# Fitting a nanobody to an acidic loop on a HIRAN domain

An exposed loop full of carboxylates is an awkward thing to bind. Its charges are well solvated, and a partner that displaces the water has to supply hydrogen bonds or opposite charges in return. The site on this target, a HIRAN domain-containing protein from Methanobrevibacter, posed that problem: three aspartates and a glutamate crowded around a tyrosine and a leucine, with more polar surface nearby.

The target sequence: MDDKELYTTIVGLKNYEGNKVFKIGSIVRLVKEPDNDYDLEAIACENKYIGKTGYIANSANTVTKGTMSAGRIYDKIGDVSYCEVKFVSKDSVIAKVLSDDKIEELKKENVEDTFFNPQLD

The starting nanobody: EVKLVESGGGLVQPGGSLRLSCAASGFSISLYGMGWYRQTPGKQRDLVADILIRGRTNYGDSVKGRFTISRDNTKNTVYLQMNSLKPEDTAVYYCAALGPWPGDVAYWGQGTQVTVSS

Predicted starting complex, target first:
Amino acid sequence: MDDKELYTTIVGLKNYEGNKVFKIGSIVRLVKEPDNDYDLEAIACENKYIGKTGYIANSANTVTKGTMSAGRIYDKIGDVSYCEVKFVSKDSVIAKVLSDDKIEELKKENVEDTFFNPQLD
Amino acid sequence: EVKLVESGGGLVQPGGSLRLSCAASGFSISLYGMGWYRQTPGKQRDLVADILIRGRTNYGDSVKGRFTISRDNTKNTVYLQMNSLKPEDTAVYYCAALGPWPGDVAYWGQGTQVTVSS
Repeated sequence: MDDKELYTTIVGLKNYEGNKVFKIGSIVRLVKEPDNDYDLEAIACENKYIGKTGYIANSANTVTKGTMSAGRIYDKIGDVSYCEVKFVSKDSVIAKVLSDDKIEELKKENVEDTFFNPQLD
Repeated sequence: EVKLVESGGGLVQPGGSLRLSCAASGFSISLYGMGWYRQTPGKQRDLVADILIRGRTNYGDSVKGRFTISRDNTKNTVYLQMNSLKPEDTAVYYCAALGPWPGDVAYWGQGTQVTVSS
């Protein structure tokens, strides 16, 4: 039950490019940052062309109700994973963490790497 | 259930010392940078000191040389040793667990009052 569907909150948007770089349905790359000296549970969010666009929320003040904090999903994903944007607000984004099966499916379907170009959608 | 509980605040004369403690529960402080902020009446919260996961420390200019931050990961506790206290140090002091980038705070404590009175 706990691993059935994982939703998370992407935050820190204004420190990067804001919410405009997130589109519903697009894929965002999740990258663990084990060398982050501020937070060992840090999971960065990346866009292929822009680079870092935010972080997965890891506090009660930033985690949207009904989504899981970075610390709670850390052991449920690999060092690199992916999520699909489901809802975009000014200061945060709600995204669904993709299963390994879905990630493998996406990689097989696209020669050009669909994660890395949300603007082509 | 993340909690940060500050203690050790109180009333002290100028030139005196206090030691603040911050006991964390619901998470391990070994995973985070930790810090102390303070808020004076009518002003925003300012960084007093932080200590990063690997031990690097930073201090606000007004407290350098007088305050020392430390952490004891085995007791899940962060400390602020405050020496040579001045009336200007009067504030509510907040413990903080830092977020993944500079200036971000993942968790705040409730705060403890420090009053330095002549």

Structures and binding changes alike came from computer predictions, with nothing measured at the bench. Residues are numbered sequentially along each chain, without an antibody numbering scheme.

In the starting model, the nanobody's first two binding loops, CDR1 and CDR2, held the target's Asp37 to Glu41, partly through backbone hydrogen bonds. CDR3 lay against the target's Tyr38 and Tyr55 and reached Ser59. Each mutant was compared with the parent, meaning the best design up to that point.

1. The paired CDR3 swaps P100F and W101N were predicted to diminish binding. In the parent, both residues rested on the target's Tyr55, while the Pro100 backbone bonded to Asn36 and Trp101 covered Gly12 and Asn15. The mutant could not be placed reliably on the target. Added bulk at one position or the lost ring at the other could have been responsible, and neither swap was kept.

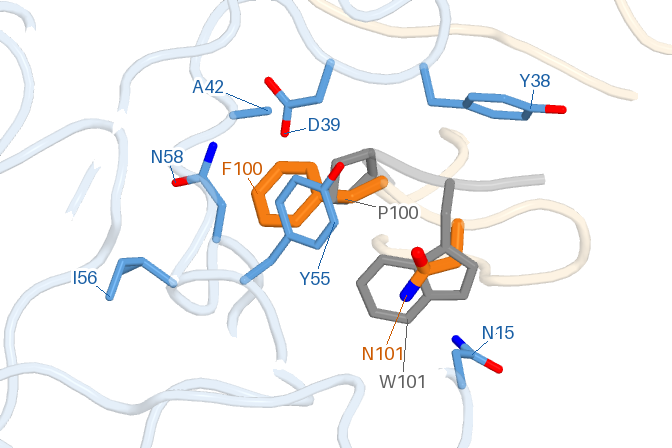
P100F and W101N, with old side chains in gray, new ones in orange, and target residues including Asn15, Tyr38 and Tyr55 in blue. In every panel, a dashed line is a polar contact in that particular model; the text goes by what most predictions agree on, which may be fewer bonds.

2. Y32K, in CDR1, was expected to enhance affinity. The tyrosine had leaned on the target's Asp39 and hydrogen bonded to Glu41 and Asn58. Lysine traded these contacts for a salt bridge to Asp39, and a bond from the nanobody's Ala106 backbone to the target's Ser59 also disappeared. Pairing a positive charge with the acidic loop apparently outweighed those losses. This mutant became the parent.

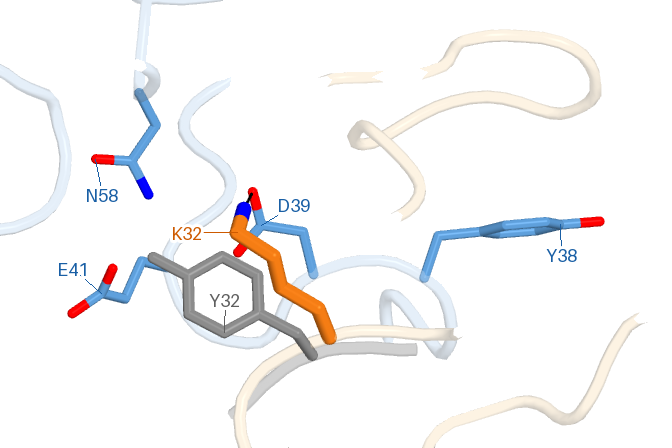
Y32K beside the target's Tyr38, Asp39, Glu41 and Asn58.

3. P100S, in CDR3, left predicted binding about where it was. Serine preserved proline's backbone bond to the target's Asn36 and its contact with Tyr55, and added a hydrogen bond to Asp39. The neighboring Trp101 also reached the target's Val11. The proline ring therefore seemed dispensable when another small residue replaced it, but the extra contacts brought no clear gain, and the parent stayed.

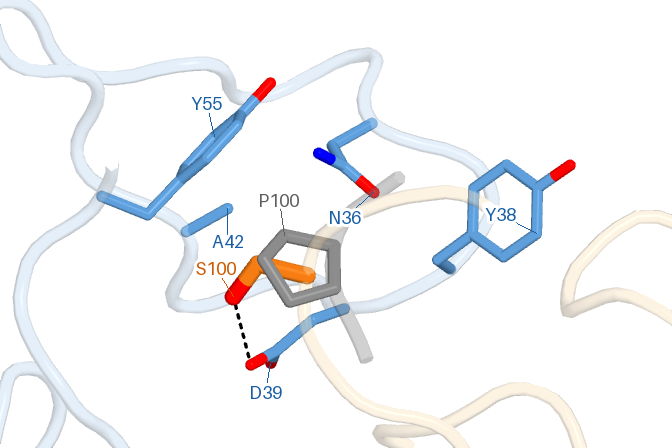
P100S among target residues including Asn36, Asp39 and Tyr55.

4. The CDR1 swap S30G was predicted to be harmless, though no improvement. Serine only grazed the target's Leu40, and glycine did the same, suggesting that the hydroxyl had contributed little. Elsewhere, the nanobody's Arg54 gained a contact with the target's Asp35. The swap was not carried forward.

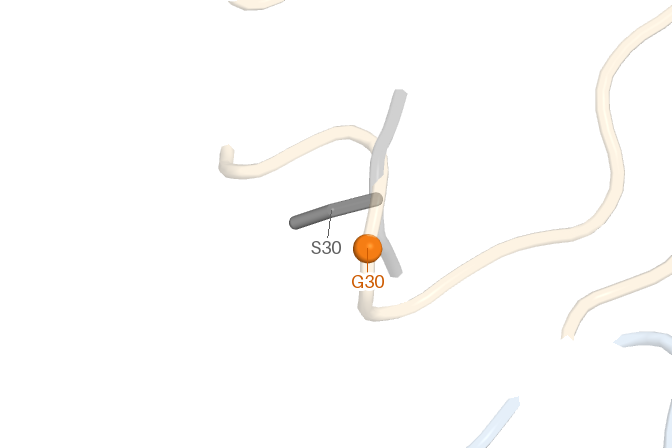
S30G, with no target residue near enough to be drawn.

5. L52I, in CDR2, came out behind in the prediction. Both isomers sat against the target's Asp37 and Tyr38, but their neighbors behaved differently. The nanobody's Ile53 and Arg54 each lost a backbone hydrogen bond to Asp37, and Arg54 stopped packing against it. New contacts from Arg54 to the target's Asp35 backbone and from Trp101 to its Val11 did not compensate. Branching closer to the main chain may have disturbed how CDR2 cradled Asp37. Leucine was retained.

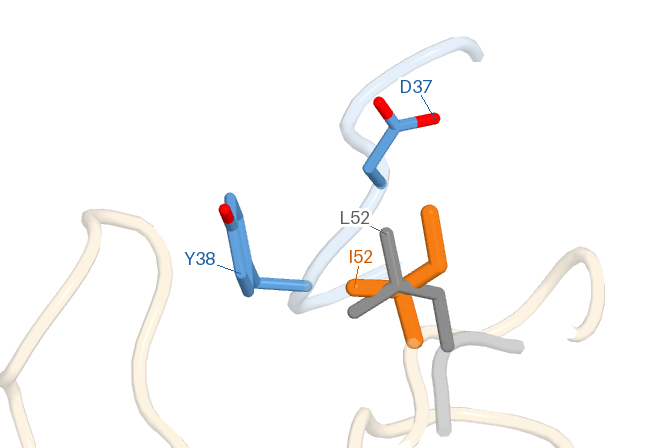
L52I next to the target's Asp37 and Tyr38.

6. The calculation strongly disfavored P100H. Proline had fitted against the target's Tyr55 with its backbone bonded to Asn36, whereas the histidine mutant gave no dependable bound structure. Since serine was tolerated here and the phenylalanine-containing mutant was not, a reasonable inference is that this CDR3 position had too little room for an aromatic ring. The parent was unchanged.

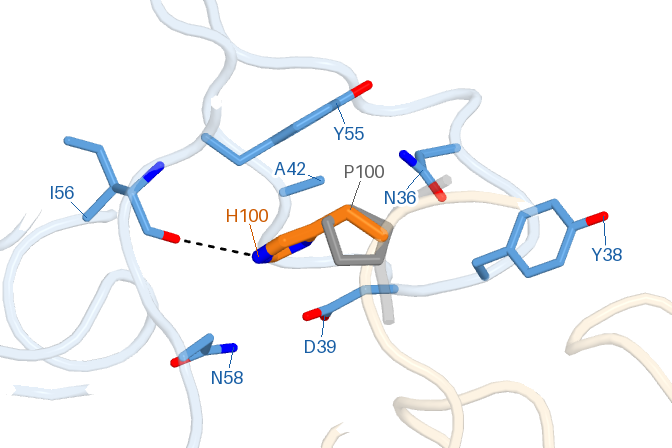
P100H with nearby target residues including Asn36, Tyr38, Asp39 and Tyr55.

7. I53V in CDR2 and G99E in CDR3 were together predicted to boost binding. Isoleucine had touched the whole target stretch from Asp37 to Leu40. The smaller valine touched only its two ends, keeping the backbone-to-backbone bond with Asp37 but losing a second bond to that residue. Position 99 remained marginal: glycine had brushed the target's Tyr38 and Asp39, and glutamate brushed Tyr38 and Thr62. Around them, the nanobody's Arg56 gained a salt bridge to Asp37, Pro100 met Asp39, and Arg54 exchanged its backbone bond and packing with Asp37 for a bond to the target's Asn36 backbone. The added charge pair may have helped, but neither swap can be credited alone. Both entered the new parent.

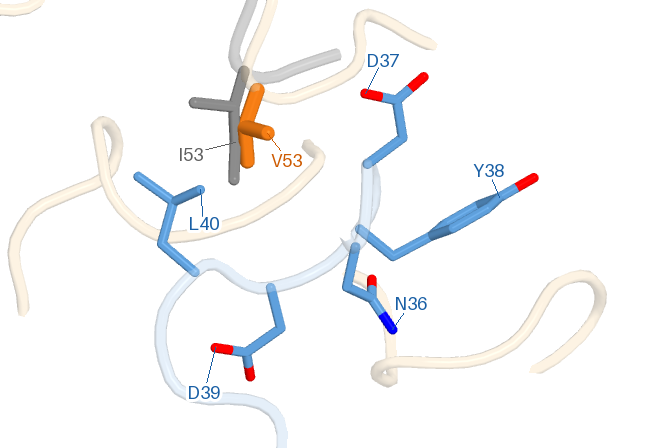
I53V alongside the target's loop from Asn36 to Leu40.

8. With W101Y, in CDR3, affinity was expected to fall. In this parent, tryptophan spanned the target's Val11, Gly12, Asn15 and Tyr55. Tyrosine kept the last three contacts but missed Val11. Its single ring probably covered the patch less completely than the broad indole, and tryptophan stayed.

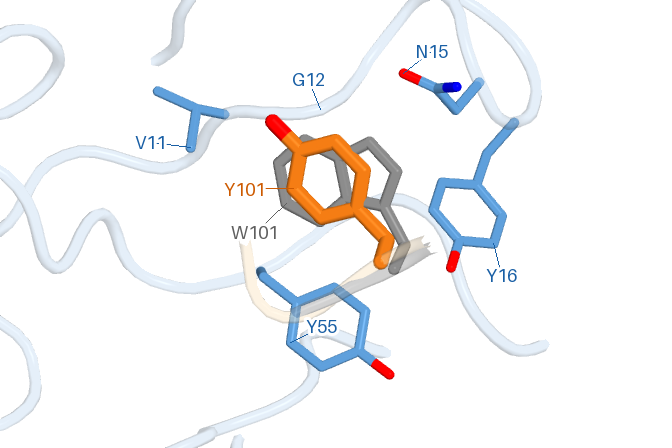
W101Y near the target's Val11, Gly12, Asn15, Tyr16 and Tyr55.

9. G33N, in CDR1, was predicted to be very harmful. Glycine had made a backbone-to-backbone hydrogen bond with the target's Tyr38, bringing the two chains close together. The mutant had no trustworthy placement, so its contacts could not be read, but asparagine may simply have been too large for that close approach. The swap was dropped.

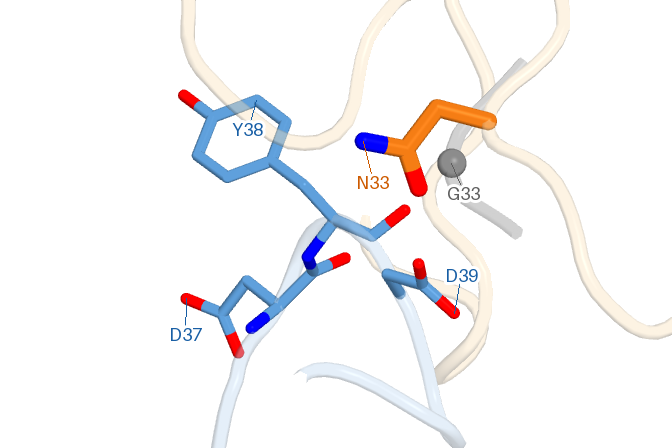
G33N beside the target's Asp37, Tyr38 and Asp39.

10. D104S made no appreciable difference to predicted binding. Neither aspartate nor serine at this CDR3 position held a steady contact with the target. Removing a negative charge can ease repulsion from an acidic surface, but this one apparently lay too far from the loop to matter. The parent kept its aspartate.

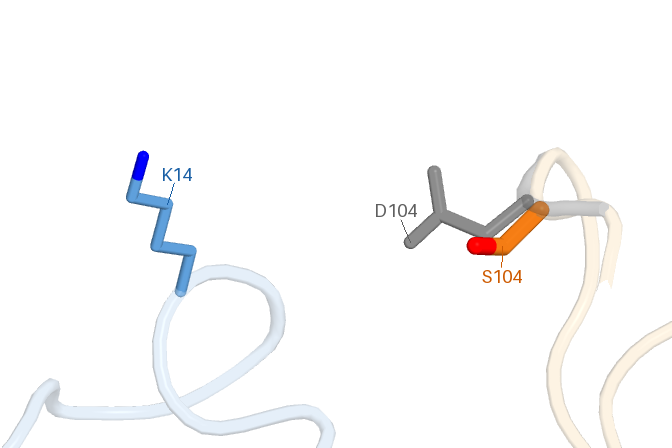
D104S with the target's Lys14.

11. W101R came out far behind in the prediction. Tryptophan had covered the target's Val11, Gly12, Asn15 and Tyr55, and with arginine the model settled on no convincing complex. None of those four residues is acidic, so a flexible cation was probably a poor substitute for a wide aromatic face. That reading also fits the milder predicted loss with tyrosine. Tryptophan was again retained.

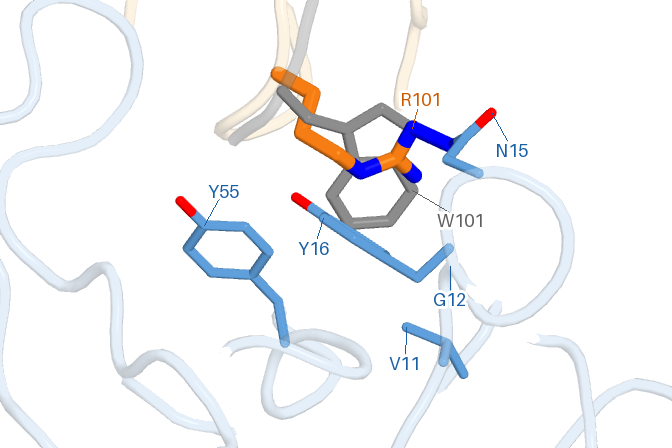
W101R among the target's Val11, Gly12, Asn15, Tyr16 and Tyr55.

12. G33I was expected to reduce affinity sharply. In place of glycine's close backbone pairing with the target's Tyr38, the calculation returned only an uncertain arrangement of the two proteins. A polar side chain and a hydrophobic one had now fared similarly, which pointed to a need for glycine's small size or its backbone freedom. The parent stood.

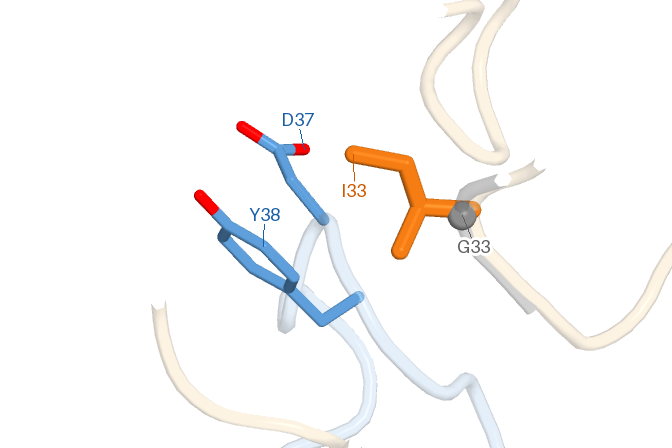
G33I next to the target's Asp37 and Tyr38.

13. L31V, in CDR1, was disfavored by the calculation. Like leucine, valine paired its backbone with the target's Leu40 and nestled against that residue, and it also touched Glu41. These local contacts did not explain the decline. The nanobody's Arg56 did lose its salt bridge to the target's Asp37, so the cost may have been indirect. Leucine stayed.

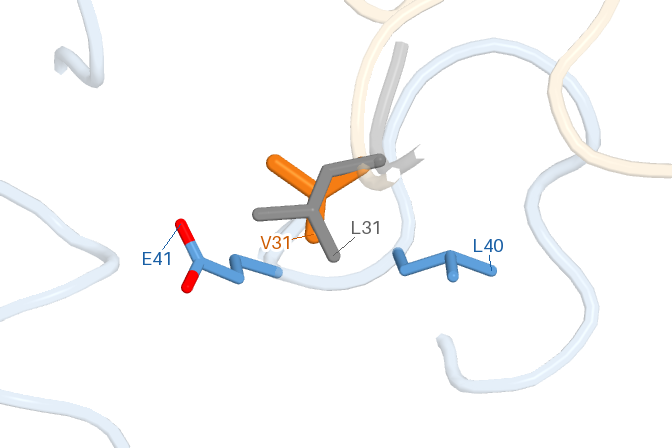
L31V beside the target's Leu40 and Glu41.

14. The CDR3 swap E99I was predicted to diminish binding greatly. Glutamate had only skimmed the target's Tyr38 and Thr62, and the isoleucine mutant could not be positioned with confidence, so the contacts offered little explanation. Because both glycine and glutamate had been accommodated, a hydrophobic side chain branched near the backbone may have upset the loop's shape. Glutamate was kept.

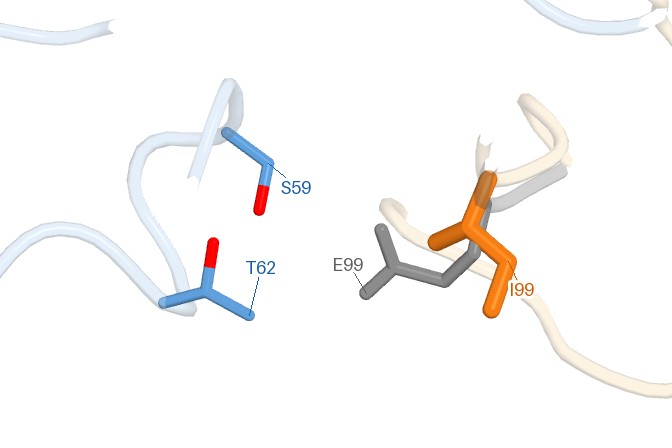
E99I near the target's Ser59 and Thr62.

15. A106T, toward the end of CDR3, came out far ahead in the prediction. Alanine had made only glancing contact with the target's Ser59 and Asn61. Threonine pressed against Ser59, hydrogen bonded to it, and used its backbone to bond to Asn61. The nanobody's Lys32 also gained a bond to the backbone of the target's Asn58. A hydroxyl and a little extra bulk seemed well suited to this polar, uncharged stretch, and the mutant became the parent.

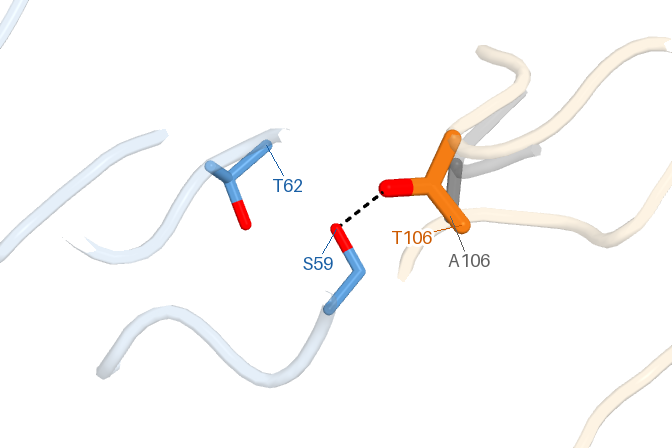
A106T with the target's Ser59 and Thr62.

16. P102N, in CDR3, was predicted to be highly harmful. Proline had rested against the target's Tyr38, and asparagine kept that contact while adding a hydrogen bond to the same residue. The contacts alone did not account for the loss. Proline may have held the loop in shape, or offered the aromatic ring a better surface than an amide could. The swap was discarded.

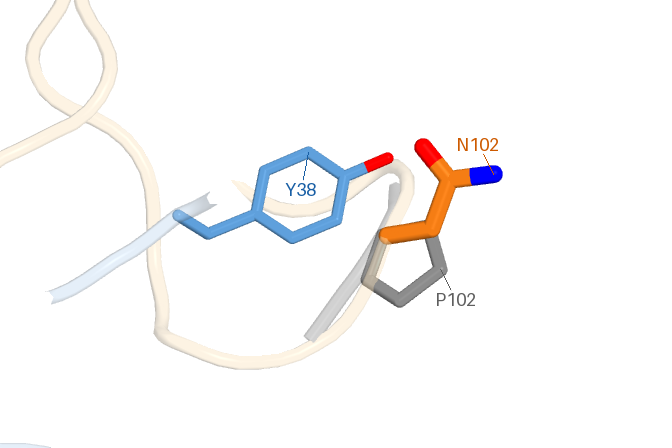
P102N beside the target's Tyr38.

The best design overall carried Y32K, I53V, G99E and A106T, and the calculation favored it by a wide margin over the starting nanobody, with a confidently modelled interface.

Its sequence: EVKLVESGGGLVQPGGSLRLSCAASGFSISLKGMGWYRQTPGKQRDLVADILVRGRTNYGDSVKGRFTISRDNTKNTVYLQMNSLKPEDTAVYYCAALEPWPGDVTYWGQGTQVTVSS

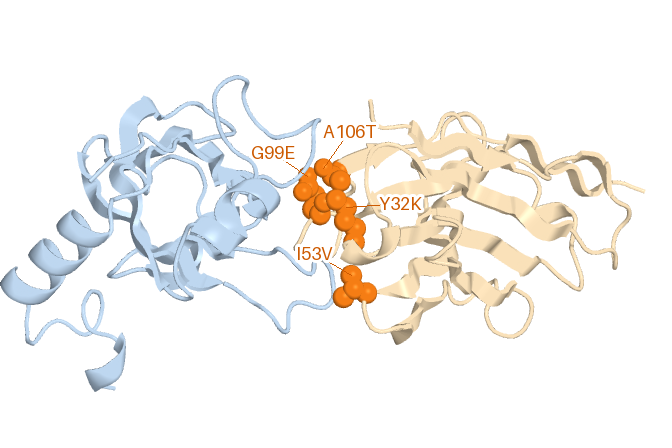
The final complex, with the target in pale blue, the nanobody in pale orange, and side chains that differ from the start as orange spheres.

At the acidic loop, the predictions favored backbone pairing supported by well-placed positive charges. The nanobody's Leu31, Gly33 and Val53 paired with the main chain of the target's Leu40, Tyr38 and Asp37, respectively, while Lys32 met the charge of Asp39 and Arg54 that of Asp37. The nanobody's Leu52, Leu98 and Pro102 gave the target's Tyr38 nonpolar surroundings. Beyond that loop, the predictions favored a compact residue at nanobody position 100, tryptophan at 101 over the target's Val11, Gly12, Asn15 and Tyr55, and threonine at 106, which joined Tyr107 against the target's Ser59 to Asn61. Val53 and Glu99 were supported only as a pair.

In the nanobody, the predictions argued against adding a side chain at 33, putting an aromatic ring at 100, using a smaller ring or a positive charge at 101, or trading Pro102 for an amide. They also disfavored the beta-branched hydrophobic residues tried at 31, 52 and 99, even where the swap looked conservative. An extra hydrogen bond was not enough by itself: the favored designs added complementary contacts while preserving the close backbone fit.